Side-chain changes in a nanobody designed against a Chloroflexota DinB superfamily protein

The surface covered by the nanobody combined helices rich in histidine, aromatic and charged side chains with neighbouring loops bearing tryptophan and proline. It belonged to a DinB superfamily protein from a Chloroflexota bacterium. Nothing was measured in a laboratory; every structure and outcome was computed.

Target sequence: MANDEHHPQNAMSTEARSSVEEQARNDGTSDWTSLLARALTVRESWDHAAAELEESDAPSGPNDGPWSAWHVLNHVGGLAARAGEHLQAMTANGAVRQISPKEHWLGDEKSFAAVRSGAISGWDEFIGAITAATIAQAQEGSATHPAFGSFNPREFVALTLWHVGDHARQLRELRGLSEGENPGDSAGDLGRRRQTAH

Starting nanobody: QVQLQESGGGLVQAGGSLRLSCAASGSTLDDYNVGWYRQAPGKEREQVAGILADDSTNYADSVKGRFTISRDNDTVYLQMNSLKPEDTAVYYCAASLFDLPSRPDFWDYWGQGTQVTVSS

This is the structural model for those sequences.
């Protein structure tokens, strides 16, 4: 039996990224009011997953791995805050933005309380930027993601919602709550992921 | 395309130390989340250490206090101290720009692996 040769980019990683990219571009045809409604739904799912977290939840969960609740809060806090900043620049000024993974973290020296507070603030900034786009005539601009390429503002929101939604699912798993779908994954809304294929 | 290459593996007596290196060709690792994984014969692959794009680190319980992950510009290291026979495995470096740690299928790049053998 031949061993699988480990390629720098495996087929599952390529397929998963392509599926997420396609969804983000499809969802990016939604108007701003629809995107805001979806963002509030994802935020509510996140808030439920993060409810009553305590520092004792930080070092491990039922699916022990390298990430704790501290890491998830730290990451989503940074990610959401930066997404808000990028979105505001794009919709206010038509700016061209570059997304960097380094920006998606609040910081490695943050206390549990600080990452919890930072996640709340990051979500507030993200929702605020989407809300602003519903009120004023939003400009376009673009954001370039190193793994996916360039997105217009609505596509960028859709990608971000998928991303933070998967982290909401991750957080529920760490807490030992029932597994659920990614609340940012719109494919489940149409039932396509669960339909019997011909 | 980023290609990862591990080095520094080998045979070591229990209680000894090894330092693994992970280097990239075609790009730098500055912006990546980087993880060290290992797989022993008959076992599932497991992440033993990670260094995230912001330089924060994480470790599996089985190696905490013994292994240290670090980054120096374009190279990521795994310092392995107080090695035990249970640490015998092929060690892999992996890197990702899209940080979904609960989704192993989103790790973009993997090295070929380097053998670590710890004799009693």
């Amino acid at each position: 039996m031949a061993n699988d040769e480990h390629h720098p980019q495996n087929a599952m990683s390529t397929e998963a990224r392509s599926s997420v990219e396609e969804q983000a571009r499809n969802d990016g045809t939604s108007d701003w009011t629809s995107l805001l409604a979806r963002a509030l739904t994802v935020r509510e799912s996140w808030d439920h997953a993060a409810a009553e977290l305590e520092e004792s939840d930080a070092p491990s969960g039922p699916n022990d791995g390298p990430w704790s609740a501290w890491h998830v809060l730290n990451h989503v806090g940074g990610l959401a805050a930066r997404a808000g900043e990028h979105l505001q620049a794009m919709t206010a000024n038509g700016a061209v933005r570059q997304i960097s993974p380094k920006e998606h973290w609040l910081g490695d020296e943050k206390s549990f309380a600080a990452v919890r507070s930072g996640a709340i603030s990051g979500w507030d900034e993200f929702i605020g930027a989407i809300t602003a786009a519903t009120i004023a005539q939003a400009q376009e601009g673009s954001a370039t993601h190193p793994a996916f390429g360039s997105f217009n503002p609505r596509e960028f929101v859709a990608l971000t919602l998928w991303h933070v939604g998967d982290h909401a699912r991750q957080l529920r798993e760490l807490r030992g709550l029932s597994e659920g779908e990614n609340p940012g994954d719109s494919a489940g809304d149409l039932g396509r992921r669960r339909q019997t294929a011909h | 395309q980023v290609q990862l290459q591990e080095s520094g593996g080998g045979l070591v007596q229990a209680g000894g130390s090894l330092r693994l290196s992970c280097a990239a060709s075609g790009s730098t690792l500055d912006d990546y989340n980087v993880g060290w994984y290992r797989q022993a014969p008959g076992k599932e692959r497991e992440q033993v250490a990670g260094i995230l794009a912001d330089d924060s680190t994480n470790y599996a319980d089985s190696v905490k206090g013994r292994f240290t992950i670090s980054r120096d510009n374009d190279t990521v290291y795994l310092q392995m101290n107080s090695l035990k026979p249970e640490d015998t495995a092929v060690y892999y470096c992996a890197a990702s720009l899209f940080d979904l740690p609960s989704r192993p299928d989103f790790w973009d790049y993997w090295g070929q692996g380097t053998q670590v053998t710890v004799s009693s």

Residues were numbered sequentially along each chain, without an antibody scheme. Initially, the binder's CDR3 lay against target W162, H163, D166 and H167 and reached R17, while its CDR2 met target P66, W67 and W105. This nanobody was the first working design, and each mutant was made from and compared with the working design of the time.

1. D30T, L97P and D108Y changed binder residues that respectively grazed target K102, rested on P146 and formed a salt bridge with R17. The mutant underperformed in silico and was dropped. It could not be placed reliably on the target, so contacts offered no explanation.

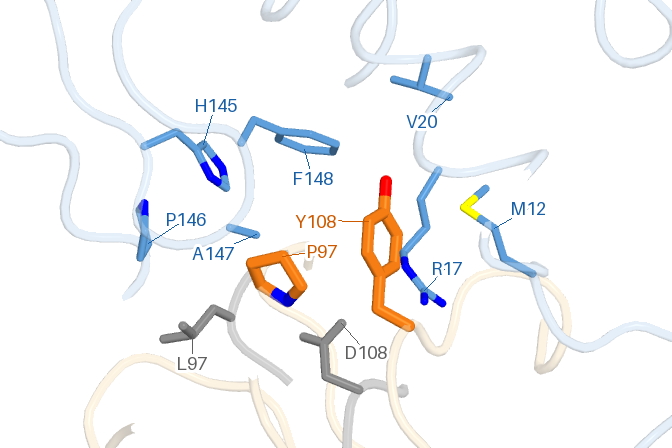
Binder D108Y and L97P are shown near target R17 and P146, with old side chains gray, new ones orange and target residues blue. Here and below, any dashes link polar atoms that lie close in one sampled model; the text counts only contacts that most of the models share.

2. P104R, F106Y and D108Y altered CDR3, where the proline had no stable partner, the phenylalanine touched target A16, R17, V20 and W162, and the aspartate paired with R17. Binding was predicted to suffer, and the starting design stayed. In a shifted pose, binder R104 found no partner and Y106 lay against target M12 and A16. Losing the R17 salt bridge and some nonpolar contact may have mattered in this setting.

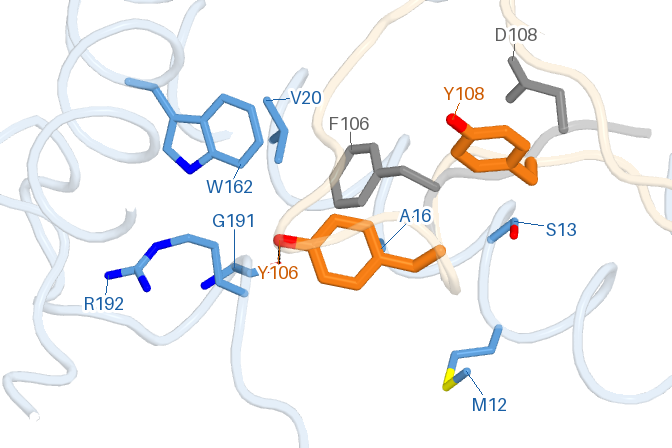
Binder F106Y and D108Y appear with target M12, S13, A16 and W162.

3. S56Y, L97V and L100E replaced a binder serine that brushed target D108, a leucine on P146, and a leucine against W162, H163, D166 and H167. The mutant fell far behind in silico and was discarded. No reliable pose emerged, but placing glutamate between target W162 and the acidic D166 was plausibly costly.

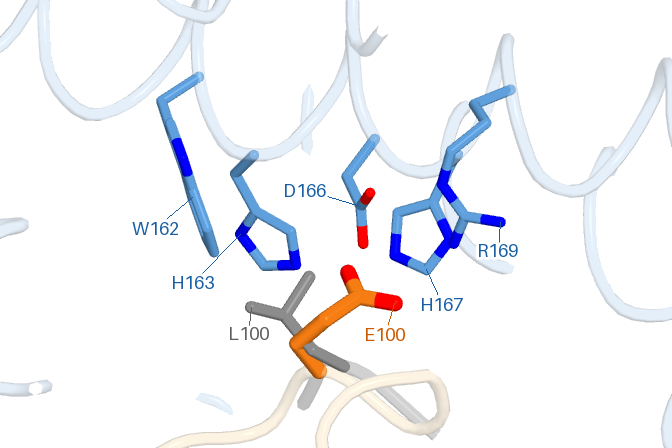
Binder L100E is shown among target W162, H163, D166 and H167.

4. D54G, S56Y and P104E changed a binder aspartate lying on target W105, the serine near target D108, and the unengaged proline. This combination outperformed the working design in silico and replaced it. Binder Y56 lay against target W70, W105 and D108 and hydrogen-bonded to the backbone of G107 and D108. Binder G54 and E104 made little or no contact, so the tyrosine's reach into an aromatic patch seemed the likeliest benefit, though it was not isolated.

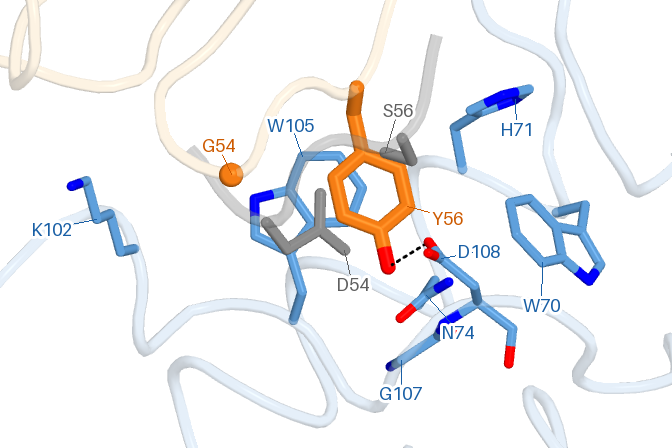
Binder S56Y and D54G appear beside target W70, W105 and D108.

5. Y56E, F98L and W107G removed the new tyrosine, a binder phenylalanine touching target H145, F148, W162 and H163, and a tryptophan whose backbone bonded to target S13. The changes were predicted to impair binding and were not kept. Binder E56 retained its neighbours without the hydrogen bonds, L98 reached only target A147 and F148, and binder G107 had no lasting contact. Reduced aromatic packing probably contributed.

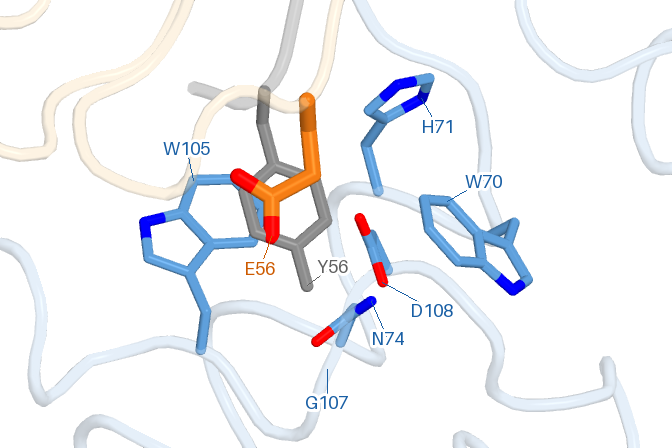
Binder Y56E is shown with target W70, W105 and D108.

6. A53P, L100F and R103D affected binder residues that respectively touched target P101, K102 and W105, sat against the W162 helix, and formed a salt bridge with D166. The mutant underperformed in silico and was set aside. Binder P53 lost the backbone hydrogen bond to target W105, and binder F100 kept only target W162 and H163. Binder D103 disengaged, possibly repelled by target D166.

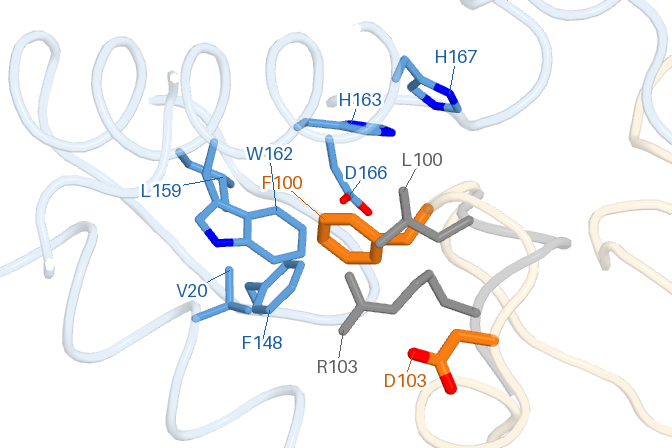
Binder L100F and R103D appear near target W162, H163 and D166.

7. Y59F, F98Y and D99R changed a binder tyrosine at target D64 and G65, the phenylalanine by F148 and W162, and an aspartate among target H75, H104, H163 and H167. Predicted binding fell sharply, leaving the working design unchanged. The pose shifted, binder F59 lost contact, and R99 touched only target W162, although binder Y98 stayed engaged. A long cation probably suited the histidine cluster poorly.

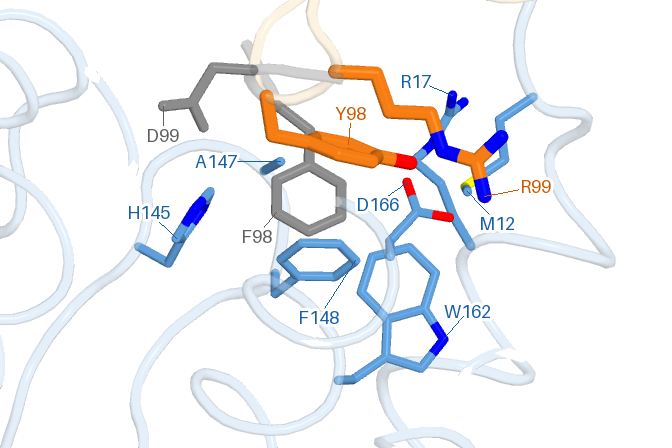
Binder F98Y and D99R are shown with target H145, F148 and W162.

8. A53T, E104R and F106Y replaced the binder alanine beside target P101, K102 and W105, a free glutamate, and the phenylalanine on target A16, V20 and W162. Together they were predicted to improve binding, and all were carried forward. With the pose shifted, binder T53 hydrogen-bonded to target W105 and the P101 backbone, while binder Y106 met target S13 and R17. Binder R104 formed a salt bridge with target E173. The added polar contacts may explain the gain; the same arginine had lacked a partner in mutant 2.

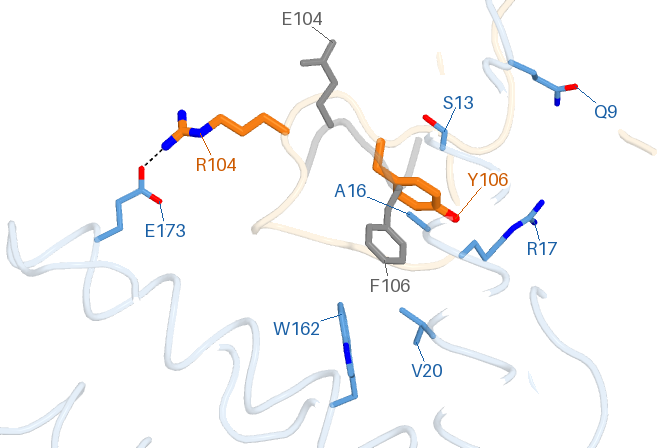
Binder F106Y and E104R appear with target S13, R17 and E173.

9. D31L, L100M and D108Q altered binder residues that respectively engaged target S100 through K102, touched W162, and paired with R17. The mutant trailed the working design in silico and was dropped. Binder L31 kept only target K102, the methionine stayed on target W162, and the glutamine lost the salt bridge. As the pose moved, binder F98 also left target V20, L159 and H163, so the cost may have been partly indirect.

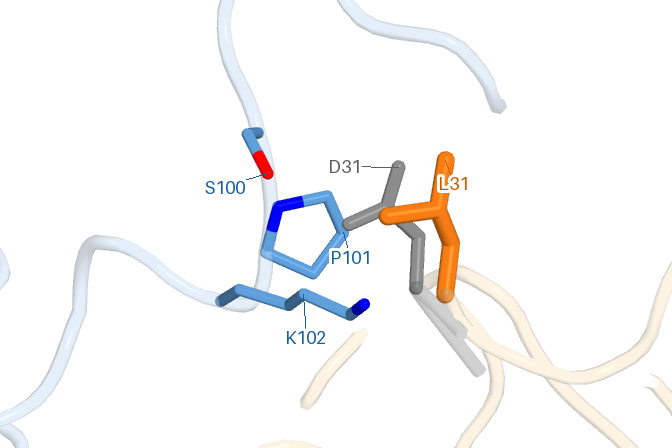
Binder D31L is shown beside target S100, P101 and K102.

10. D30H, Y56F and Y109P changed binder residues that respectively grazed target K102, hydrogen-bonded to target N74, G107 and D108, and skimmed Q9. A large loss of binding was predicted, and none was retained. In a shifted pose, binder H30 touched target K102, while binder F56 stayed on the tryptophans without hydrogen bonds and P109 had no partner. Either the missing hydroxyl or a proline constraint on CDR3 could have contributed.

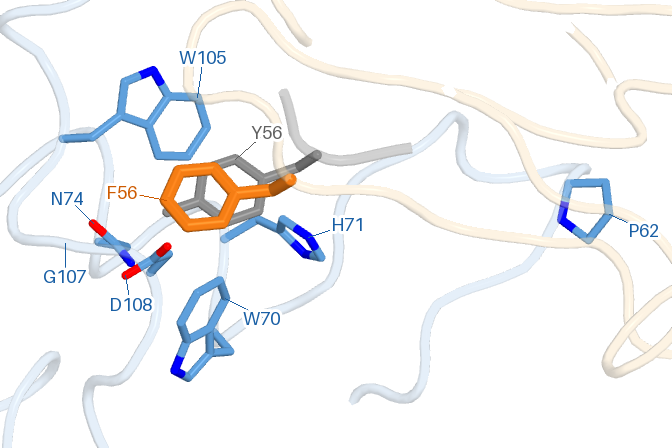
Binder Y56F appears with target W70, N74, G107 and D108.

11. T53S, F98L and R104S shortened the binder threonine bonded to target P101 and W105, the phenylalanine amid target V20, H145, F148, L159, W162 and H163, and the arginine paired with E173. The mutant underperformed severely in silico and was discarded. The pose shifted, and binder S53 lost the bond to target P101. Binder L98 touched only target F148, and the salt bridge vanished. Lost burial and charge pairing probably both counted.

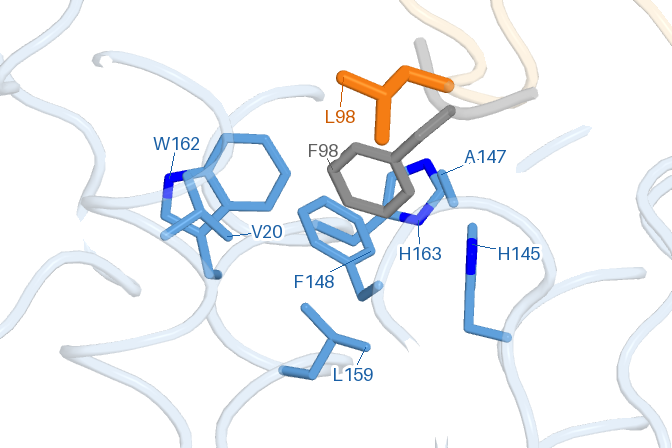
Binder F98L is shown among target V20, F148, L159 and W162.

12. L97P, D105N and D108Y replaced binder residues that respectively rested on target P146 and A147, brushed S13, and paired with R17. The mutant outperformed the working design in silico and succeeded it. In an adjusted pose, binder P97 met target H145 and A147, binder Y108 lay against target R17 and F148, and binder N105 was free. Ring packing may have outweighed the lost salt bridge. L97P and D108Y had also appeared in mutant 1, suggesting that their value depended on the surrounding sequence.

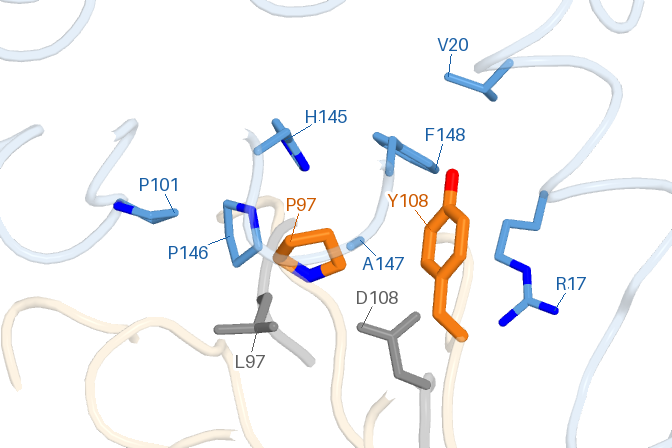
Binder L97P and D108Y appear with target R17, H145, A147 and F148.

13. Y56F, R104S and Y108D changed the binder tyrosine hydrogen-bonded to target D108, the arginine now bridging D166 and E173, and the tyrosine on R17 and F148. They were predicted to impair binding greatly and were not adopted. Binder F56 kept its packing and binder D108 regained the salt bridge with target R17, but the serine merely grazed target N10. Loss of the arginine's charge pairing was a likely contributor.

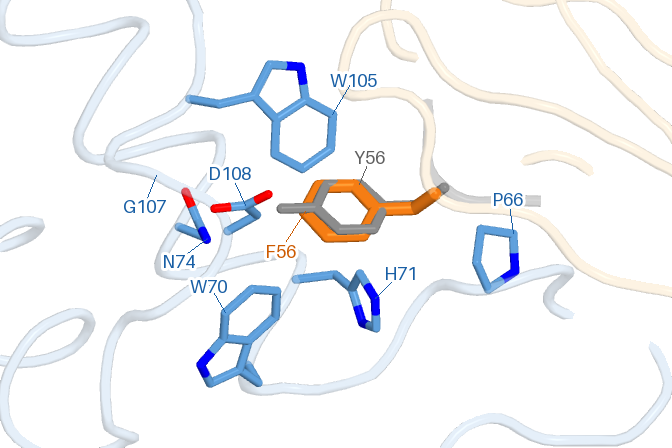
Binder Y56F is shown near target P66, W70, H71 and W105.

14. D31S, Y56F and Y59T replaced the binder aspartate bonded to target S100 and K102, the tyrosine bonded to target D108, and a tyrosine now without stable contact. Predicted binding was essentially unchanged, and the working design stood. Binder S31 made only marginal contact and T59 none, while F56 remained on target W70, H71 and W105. The aspartate and the hydroxyl at binder position 56 thus seemed dispensable here, although new contacts elsewhere may have compensated.

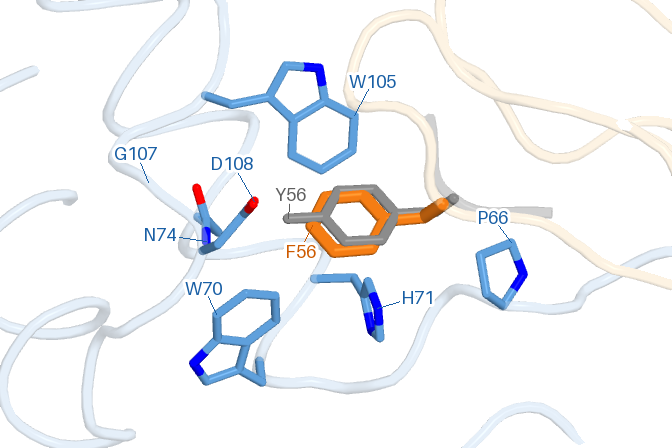
Binder Y56F appears beside target W70, H71 and W105.

15. D30S, Y56V and R104D altered a binder aspartate paired with target K102, the tyrosine on P66, W70, H71 and W105, and the arginine between D166 and E173. This mutant fared much worse in silico and was abandoned. The pose moved, binder S30 and D104 formed no salt bridges, and V56 missed target P66 and H71. Reversing the charge beside an acidic patch probably compounded the loss of the ring.

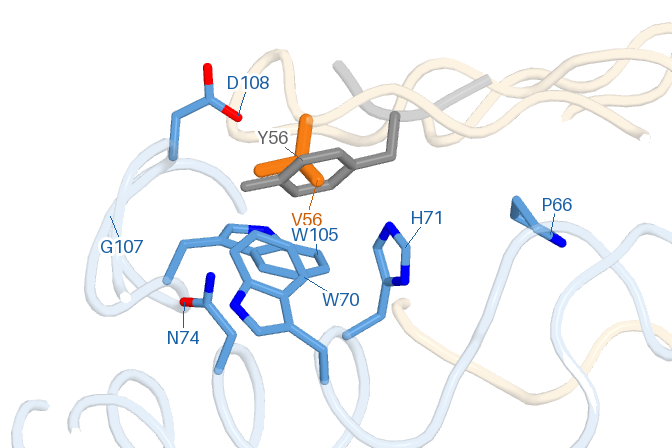
Binder Y56V is shown with target P66, W70, H71 and W105.

16. D31E, Y32F and D99Y changed binder residues that respectively bonded to target S100 and K102, bonded to the P146 backbone, and sat among W67, H75, W105 and H167. Binding was predicted to weaken greatly, and the changes were rejected. The nanobody adopted a different pose, with E31 and F32 disengaged and Y99 on target H145, A147 and F148. The tyrosine was probably too bulky for the aspartate's site.

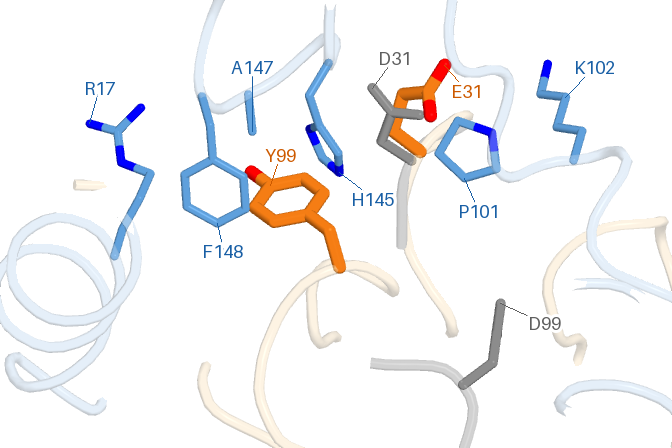
Binder D99Y and D31E appear with target K102, H145 and F148, with the old binder laid onto the new pose.

Mutant 12 was the best design overall and far outperformed the start in silico, with a confidently predicted interface. It carried A53T, D54G, S56Y, L97P, P104R, D105N, F106Y and D108Y.

Final nanobody: QVQLQESGGGLVQAGGSLRLSCAASGSTLDDYNVGWYRQAPGKEREQVAGILTGDYTNYADSVKGRFTISRDNDTVYLQMNSLKPEDTAVYYCAASPFDLPSRRNYWYYWGQGTQVTVSS

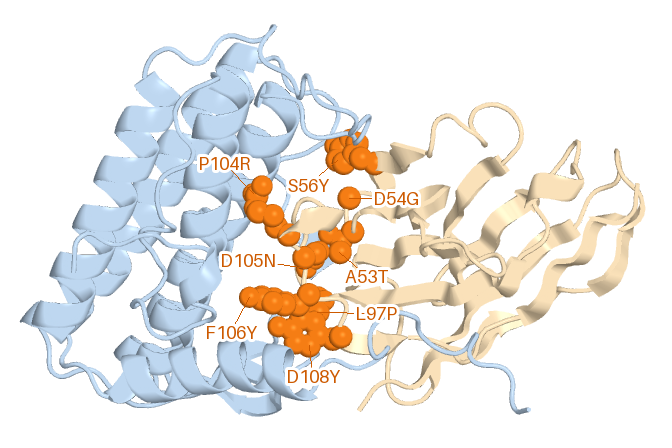
The whole final complex is shown with the target pale blue, the binder pale orange and side chains that differ from the start as orange spheres.

Because changes always came in groups, preferences at single positions remained inferences. The predictions favored a CDR3 core of F98 in the hollow formed by target V20, F148, L159 and W162, a small acidic binder D99 by target H75 and W105, and binder L100 against the target's W162 helix. Around this core they favored an arginine at binder position 104 facing target D166 and E173, and an aromatic ring at position 56 against target W70 and W105. A hydrogen-bonding threonine suited position 53, and P97 and Y108 were favored once the other contacts were in place. The predictions argued against shrinking binder F98, enlarging D99, replacing L100 with glutamate, phenylalanine or methionine, giving up the ring at position 56, and removing or reversing positive charge opposite the target's acidic patch.